# Mutating a Helical Minibinder Against VapC9

The target is the ribonuclease VapC9 from Mycobacterium tuberculosis: MIVVDASAALAALLNDGQARQLIAAERLHVPHLVDSEIASGLRRLAQRDRLGAADGRRALQTWRRLAVTRYPVVGLFERIWEIRANLSAYDASYVALAEALNCALVTADLRLSDTGQAQCPITVVPR

The starting design is a 74-residue minibinder: NNKAEKMAKEVQELAASVVREYKAKGKSESYKKTLNKAEDQLEELLKKFGVGSSERMRILDVVLDNLEAILKAQ

Here is the predicted structure of the unmutated complex.
Amino acid sequence: MIVVDASAALAALLNDGQARQLIAAERLHVPHLVDSEIASGLRRLAQRDRLGAADGRRALQTWRRLAVTRYPVVGLFERIWEIRANLSAYDASYVALAEALNCALVTADLRLSDTGQAQCPITVVPR
Amino acid sequence: NNKAEKMAKEVQELAASVVREYKAKGKSESYKKTLNKAEDQLEELLKKFGVGSSERMRILDVVLDNLEAILKAQ
């Protein structure tokens, strides 16, 4: 099982690559905020003419159909607060969930691997 | 706080320069192409200040929506 952030989810939804391979092979666990972030990322790509409206809708439908376990963030508040000096609450939600589940966080963001605060493995995938 | 103030100032300066360049081109380039370039520049700026992926997405949403409204009004 893995925790995925929106950057990895978007990479998997839009590209045939490592992120897609990992997401297809693993059970997905996410905080609830990931859904809004995925929708926001797709919206921005459409605003830039990098993604057609139909393709954006299809990506959302694909994400909706995936077997994803979703978690409320309230249970993660203590850990989010402990690492607040190094990570925003948004980024810390993903780290805290992966720590609580004792699994890897998969991200397309190299900066998350450099925080020094994460007590979970961090797998960085290309966009 | 000094780092956050520097970042906010650089974001504002970048946004202002995007508007000035767009005006100078007299609509020879679409506002969507201008937004593509601005998003790339903003992403790199926020990474330089160590802003994580999730927080960057939220900042980009606000800044680019504001830029889009300004560019459309030109």
């Amino acid at each position: 099982m893995i925790v995925v952030d929106a950057s990895a989810a978007l990479a998997a939804l839009l590209n045939d690559g490592q992120a897609r391979q990992l997401i297809a092979a693993e059970r997905l666990h996410v905080p609830h905020l990931v859904d809004s972030e995925i929708a926001s990322g797709l919206r921005r790509l459409a605003q830039r003419d990098r993604l057609g409206a139909a393709d954006g809708r299809r990506a959302l439908q694909t994400w909706r159909r995936l077997a994803v376990t979703r978690y409320p963030v309230v249970g993660l508040f203590e850990r989010i607060w402990e690492i607040r000096a190094n990570l925003s609450a948004y980024d810390a939600s993903y780290v805290a969930l992966a720590e609580a589940l004792n699994c890897a966080l998969v991200t397309a963001d190299l900066r998350l691997s450099d925080t020094g605060q994460a007590q979970c493995p961090i797998t960085v995938v290309p966009r | 706080n000094n780092k956050a103030e520097k970042m906010a100032k650089e974001v504002q300066e970048l946004a202002a320069s995007v508007v000035r360049e767009y005006k100078a081109k007299g609509k020879s380039e679409s506002y969507k192409k201008t937004l593509n370039k601005a998003e790339d520049q903003l992403e790199e700026l926020l990474k330089k200040f160590g802003v994580g992926s999730s927080e960057r997405m939220r900042i980009l949403d606000v800044v680019l929506d504001n830029l889009e409204a300004i560019l459309k009004a030109q």

The target site has an acidic region (E37, D91, D109) beside aromatic Y90, a basic helical face (R43, R44, R48) and a C-terminal arginine, R127. The binder meets it with helices 2 and 3. All structures and changes in binding here are computed predictions, not measurements. Each round mutates the incumbent, the best design so far, and is judged against it.

## Helix 3 and the loop before it

Round 1 tries S54R/L60D/D61Y/E68Q, and predicted affinity falls. In the incumbent, S54 hydrogen-bonds to target E37, while L60 and D61 engage target R44. The variant cannot be placed reliably, and no single mutation can be blamed.

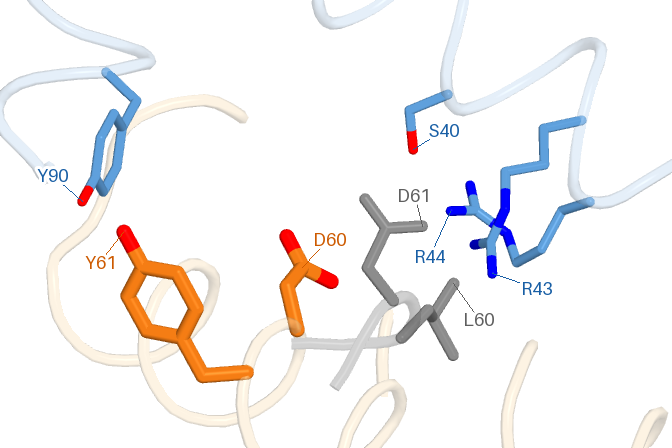
D61Y and L60D overlaid on the earlier pose near target S40 and R44, with old side chains gray, new ones orange and target residues blue. In every panel, a dashed line is a polar contact in that particular model; the text follows the consensus of the predictions, so the two can differ.

Round 2 makes S54P, which is predicted to bind more weakly. Binder S54 bonds to target E37 through its side chain and to target D91 through its backbone. Proline has neither a hydroxyl nor an amide hydrogen, so it probably sacrifices both bonds.

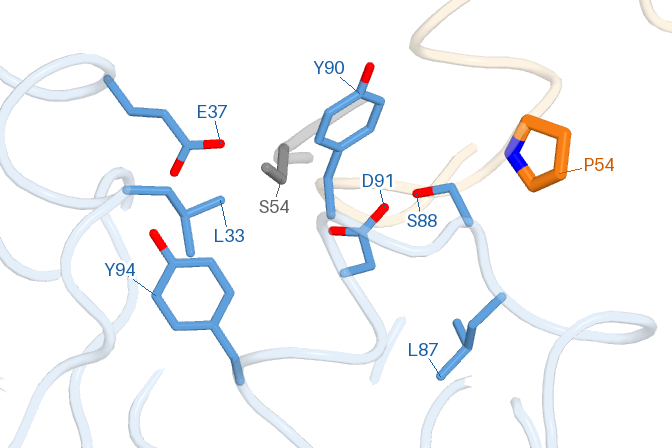
S54P overlaid on the earlier pose near target E37, Y90 and D91.

With G52N in round 3, predicted affinity is lower. This loop glycine only grazes target D91 and D109. A side chain may be hard to accommodate in this background, but the modelled complex is too uncertain to show why.

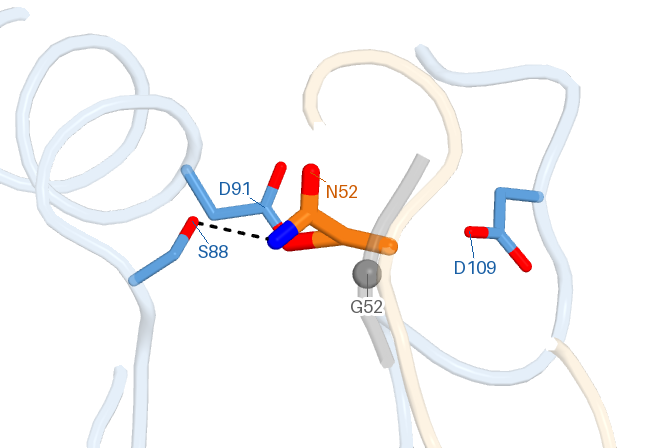
G52N beside target S88, D91 and D109.

## Around the target's arginines

Round 4 combines E39G/K47E, and predicted affinity drops. The pair removes binder E39's salt bridges to target R44 and R48 and reverses a positive charge near target R127. Their effects cannot be separated.

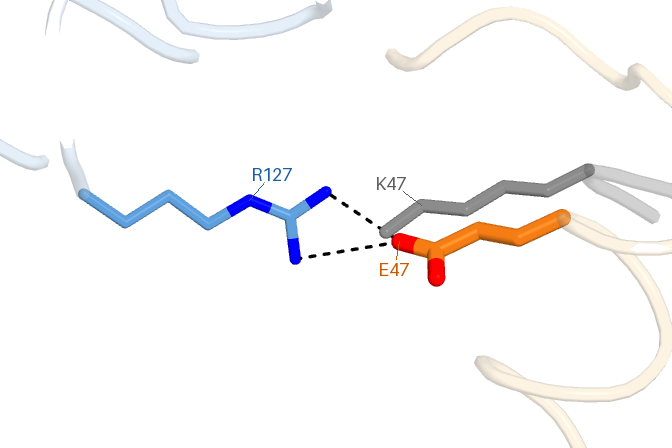
K47E beside target R127.

Round 5, D61Q, lowers predicted affinity. Binder D61 hydrogen-bonds to target S40 and pairs with target R44. Glutamine is neutral and longer, so the aspartate's charge, reach or both seem to matter.

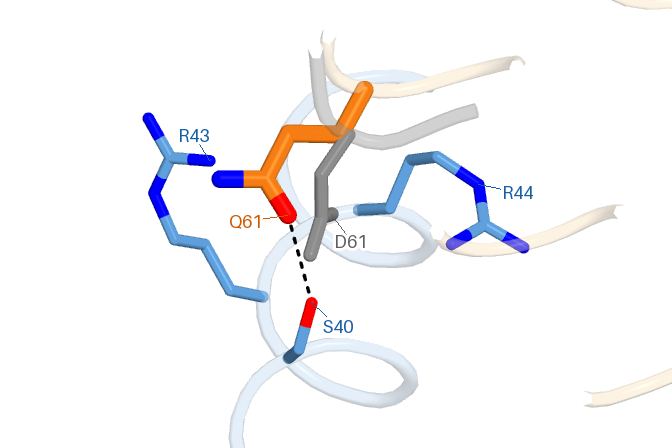
D61Q with target S40, R43 and R44.

In round 6, D65R/E68R is predicted to bind more weakly. Binder D65 forms a salt bridge with target R43, while binder E68 skims target Q47. Two arginines facing this basic helix plausibly turn attraction into repulsion.

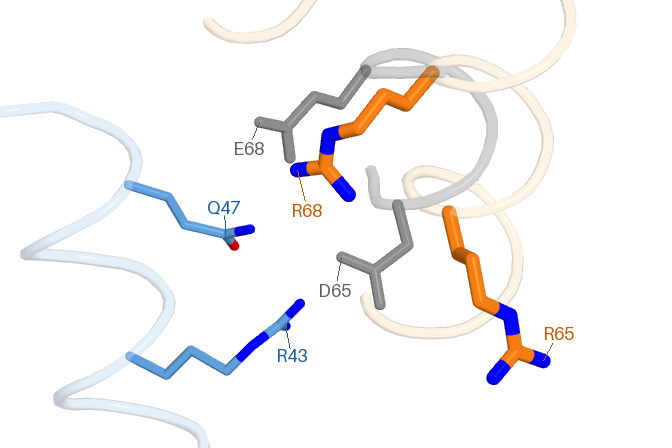
D65R and E68R near target R43 and Q47.

Round 7 introduces K32R/G52E/E55Y/D61E, and predicted affinity falls. Binder positions 32 and 61 keep their charges but change shape opposite target D49 and R44, and position 52 brings an acid toward target D91 and D109. With no dependable pose, the cause stays open.

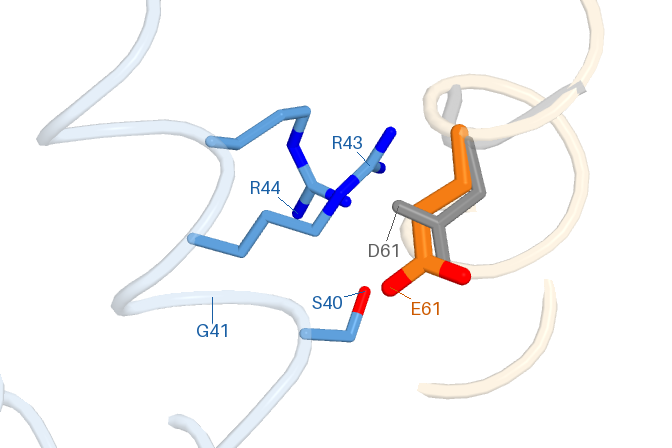
D61E overlaid on the earlier pose near target S40 and R44.

For K47E/M57G in round 8, predicted affinity is lower. Binder M57 rests against target A6 and E37. Glycine gives up that packing and can loosen a helix, although the accompanying charge reversal prevents assigning the loss to it.

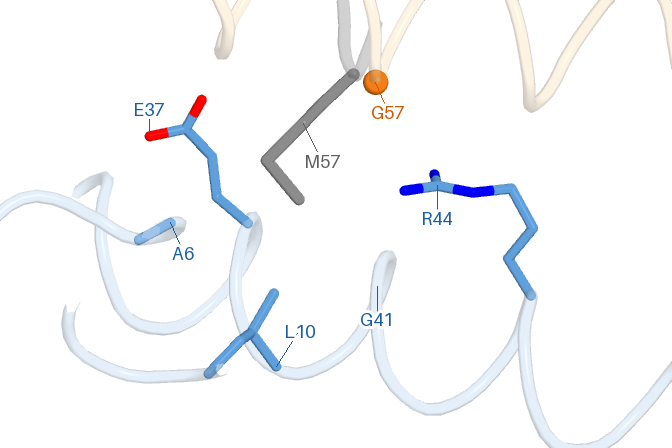
M57G among target A6, E37 and R44.

Round 9 tests E39V, and predicted affinity declines. Valine cannot reproduce binder E39's salt bridges to target R44 and R48, and its β-branched side chain suits helices poorly. Either could contribute.

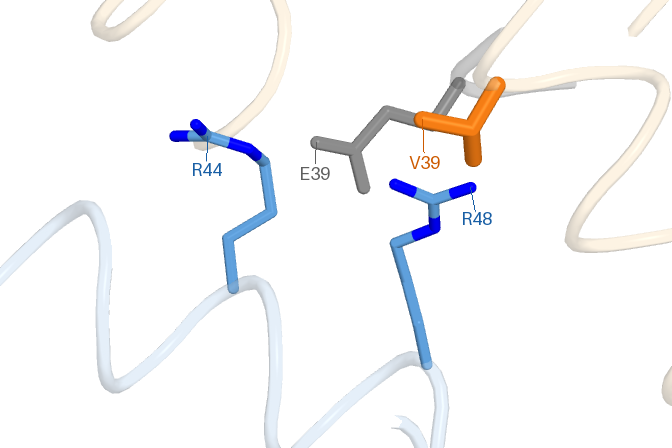
E39V opposite target R44 and R48.

Round 10's A24K/M57G is predicted to bind more weakly. Binder A24, in helix 1, makes no consistent target contact, so lost methionine packing is a candidate explanation in this background, though unproven. The starting design remains the incumbent.

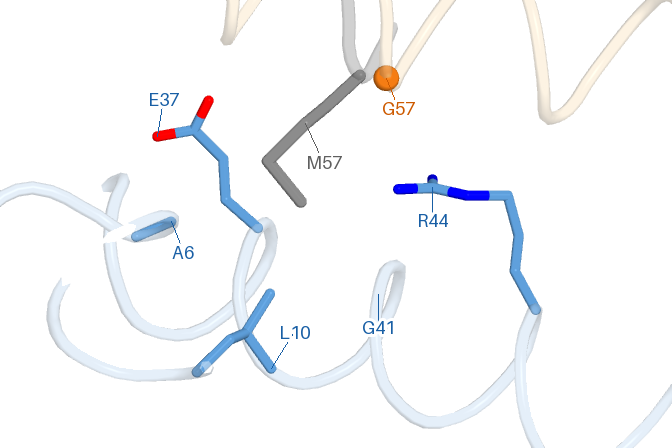
M57G near target A6, L10 and E37.

## The Y90 patch and the helix 2 edge

Round 11 pairs K47E/E55Y, and predicted affinity rises. Binder E55 sat near a like charge, target D91. Tyrosine keeps the contact with target S88, adds packing against Y90 and makes a backbone hydrogen bond to D91. Binder E47 sheds lysine's repulsion with target R127 and gains a backbone bond to target R111, though it approaches the target's acidic D109.

Relieved repulsion and aromatic packing probably help, but neither mutation is tested alone, and both appeared in earlier losing combinations. Both are carried forward.

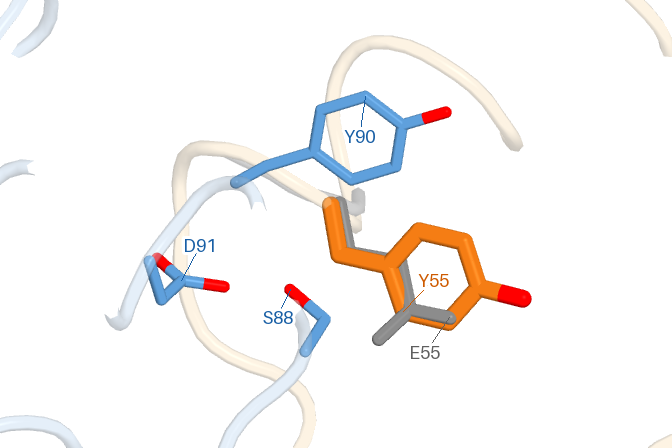
E55Y with target S88, Y90 and D91.

With S54I/E68D in round 12, predicted affinity is far lower. Isoleucine puts bulk where binder S54 nestles among target Y90, D91 and Y94, and cannot keep its hydrogen bond to target E37. The shorter binder D68 may also miss target Q47. Round 2 makes position 54 a reasonable suspect.

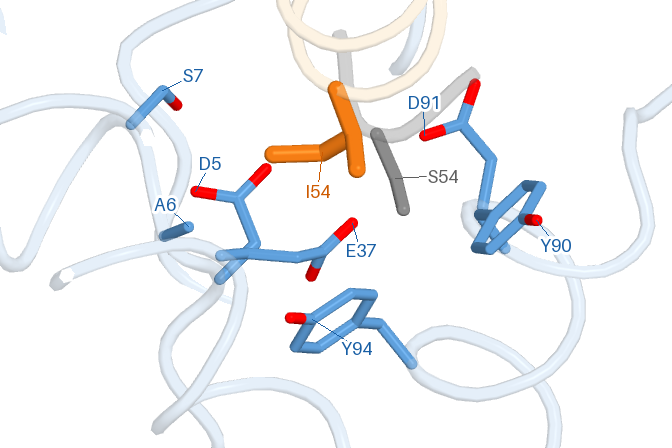
S54I among target E37, Y90, D91 and Y94.

Round 13 makes N36S/E39G, which is predicted to bind more tightly. Binder S36 still touches target R48 and bonds to it through the backbone, while G39 surrenders the salt bridges to target R44 and R48. Elsewhere, binder L64 and E68 gain contacts with target Q47, and binder K32 loses its salt bridge to target D49.

Smaller side chains may let the helices settle differently. Unlike round 4, this combination tolerates E39G, and it becomes the incumbent.

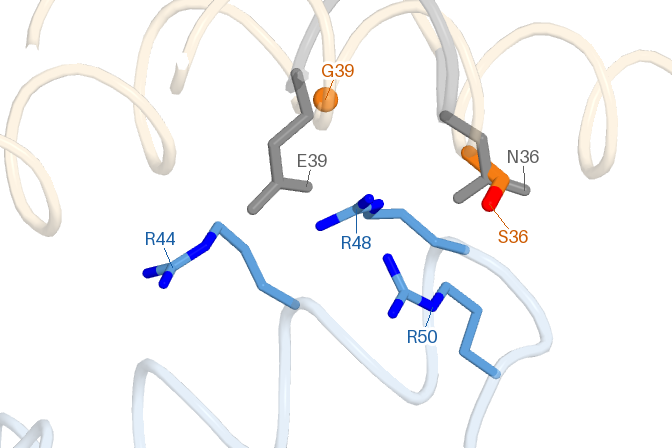
N36S and E39G opposite target R44, R48 and R50.

In round 14, E43L/R58V, predicted affinity falls steeply. Binder E43 pairs with target R127, and binder R58 pairs with target E37 while lying against target Y90. The hydrophobic replacements can form neither salt bridge, a likely reason for the loss.

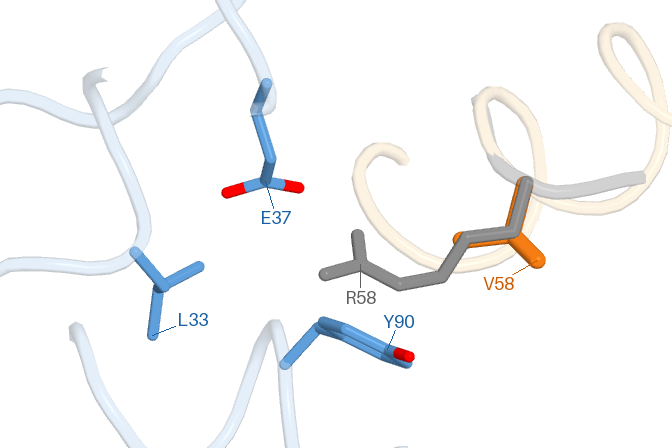
R58V near target L33, E37 and Y90.

## From the acidic region to target D49

Round 15 returns to G52N, and predicted affinity is higher. Where glycine made only glancing contact, asparagine now fits against target D91 and L112 and hydrogen-bonds to target D109, although binder R56 loses its salt bridge to that residue. The same mutation lost in round 3, so its value depends on the intervening changes, perhaps through how they seat the loop. N52 is kept.

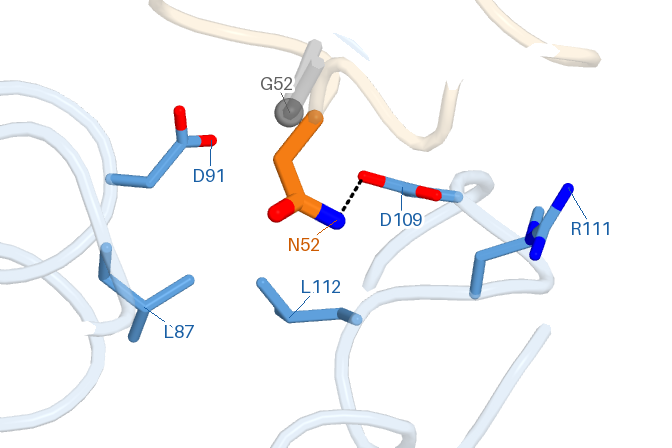
G52N with target D91, D109 and L112.

Round 16 introduces N2S/S17K/M57G/N66R, and predicted affinity rises. Binder positions 2, 17 and 66 have no persistent target contact before or after. Binder G57 trades methionine's packing against target E37 and S40 for a backbone hydrogen bond to target R44, against which binder L60 now rests.

A closer approach is conceivable, but M57G was in two losing variants, and the contacts do not establish which mutation helps. All four join the incumbent.

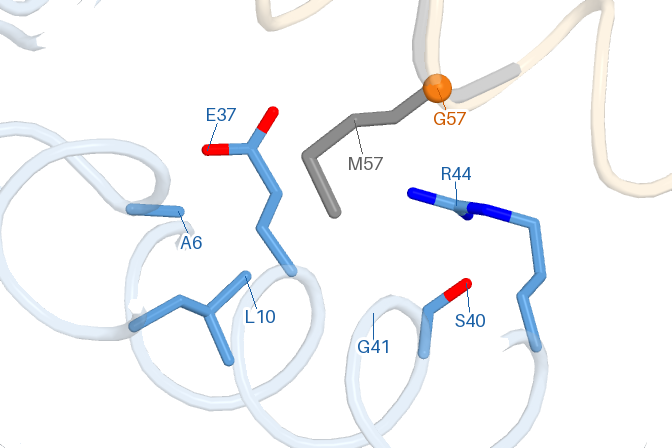
M57G near target E37, S40 and R44.

Round 17's D61K is predicted to bind far more weakly. The binder's aspartate bonds to target S40 and R44, whereas lysine would set a positive charge beside that arginine. With round 5, this suggests that a short acid suits the position.

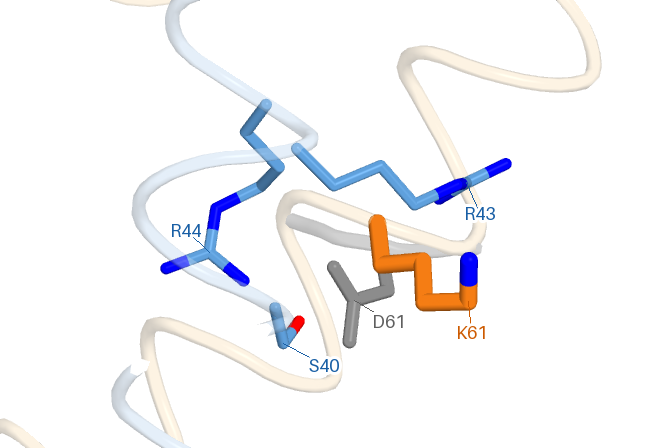
D61K overlaid on the earlier pose near target S40, R43 and R44.

Round 18 tries K32F, and predicted affinity is much lower. Binder K32 lies against target D49, though without its original salt bridge. A nonpolar ring probably suits this acidic edge poorly, but that contact hardly explains so large a loss.

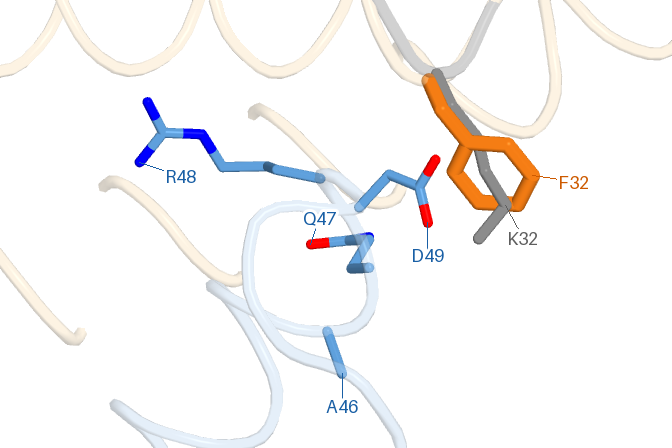
K32F overlaid on the earlier pose near target R48 and D49.

## The whole interface

The best design comes from round 16 and carries N2S/S17K/N36S/E39G/K47E/G52N/E55Y/M57G/N66R. Its modelled interface is confident, and its predicted affinity is far higher than the starting design's.

Its sequence is: NSKAEKMAKEVQELAAKVVREYKAKGKSESYKKTLSKAGDQLEELLEKFGVNSSYRGRILDVVLDRLEAILKAQ

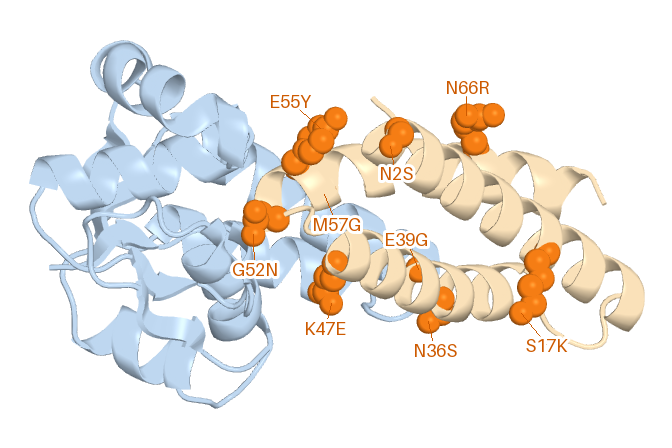
The final complex, with the target pale blue, the binder pale orange and side chains that differ from the start as orange spheres.

At the target's acidic region, the predictions favor compact, neutral hydrogen-bonding residues: binder N52, S53 and S54, which together engage target D109, D91 and E37. Beside them, binder Y55 and R58 offer an aromatic ring and a long side chain to target Y90.

Opposite the target's arginines, they mostly favor acids: binder D61 for target R44, D65 for target R43, D40 for target R48 and R50, and E43 and E47 for target R127. Binder K32 suits the edge at target D49. Single mutations support the choices at binder positions 32, 52, 54 and 61, while the rest rely on grouped mutations or modelled contacts.

The predictions disfavor proline or bulk at binder position 54, replacing D61, adding positive charge opposite target R43 and R44, and hydrophobic replacements at position 32 or at 43 and 58 together. Binder N52, G39 and G57 appear in both winning and losing variants, so they are favored only in the company of suitable changes elsewhere.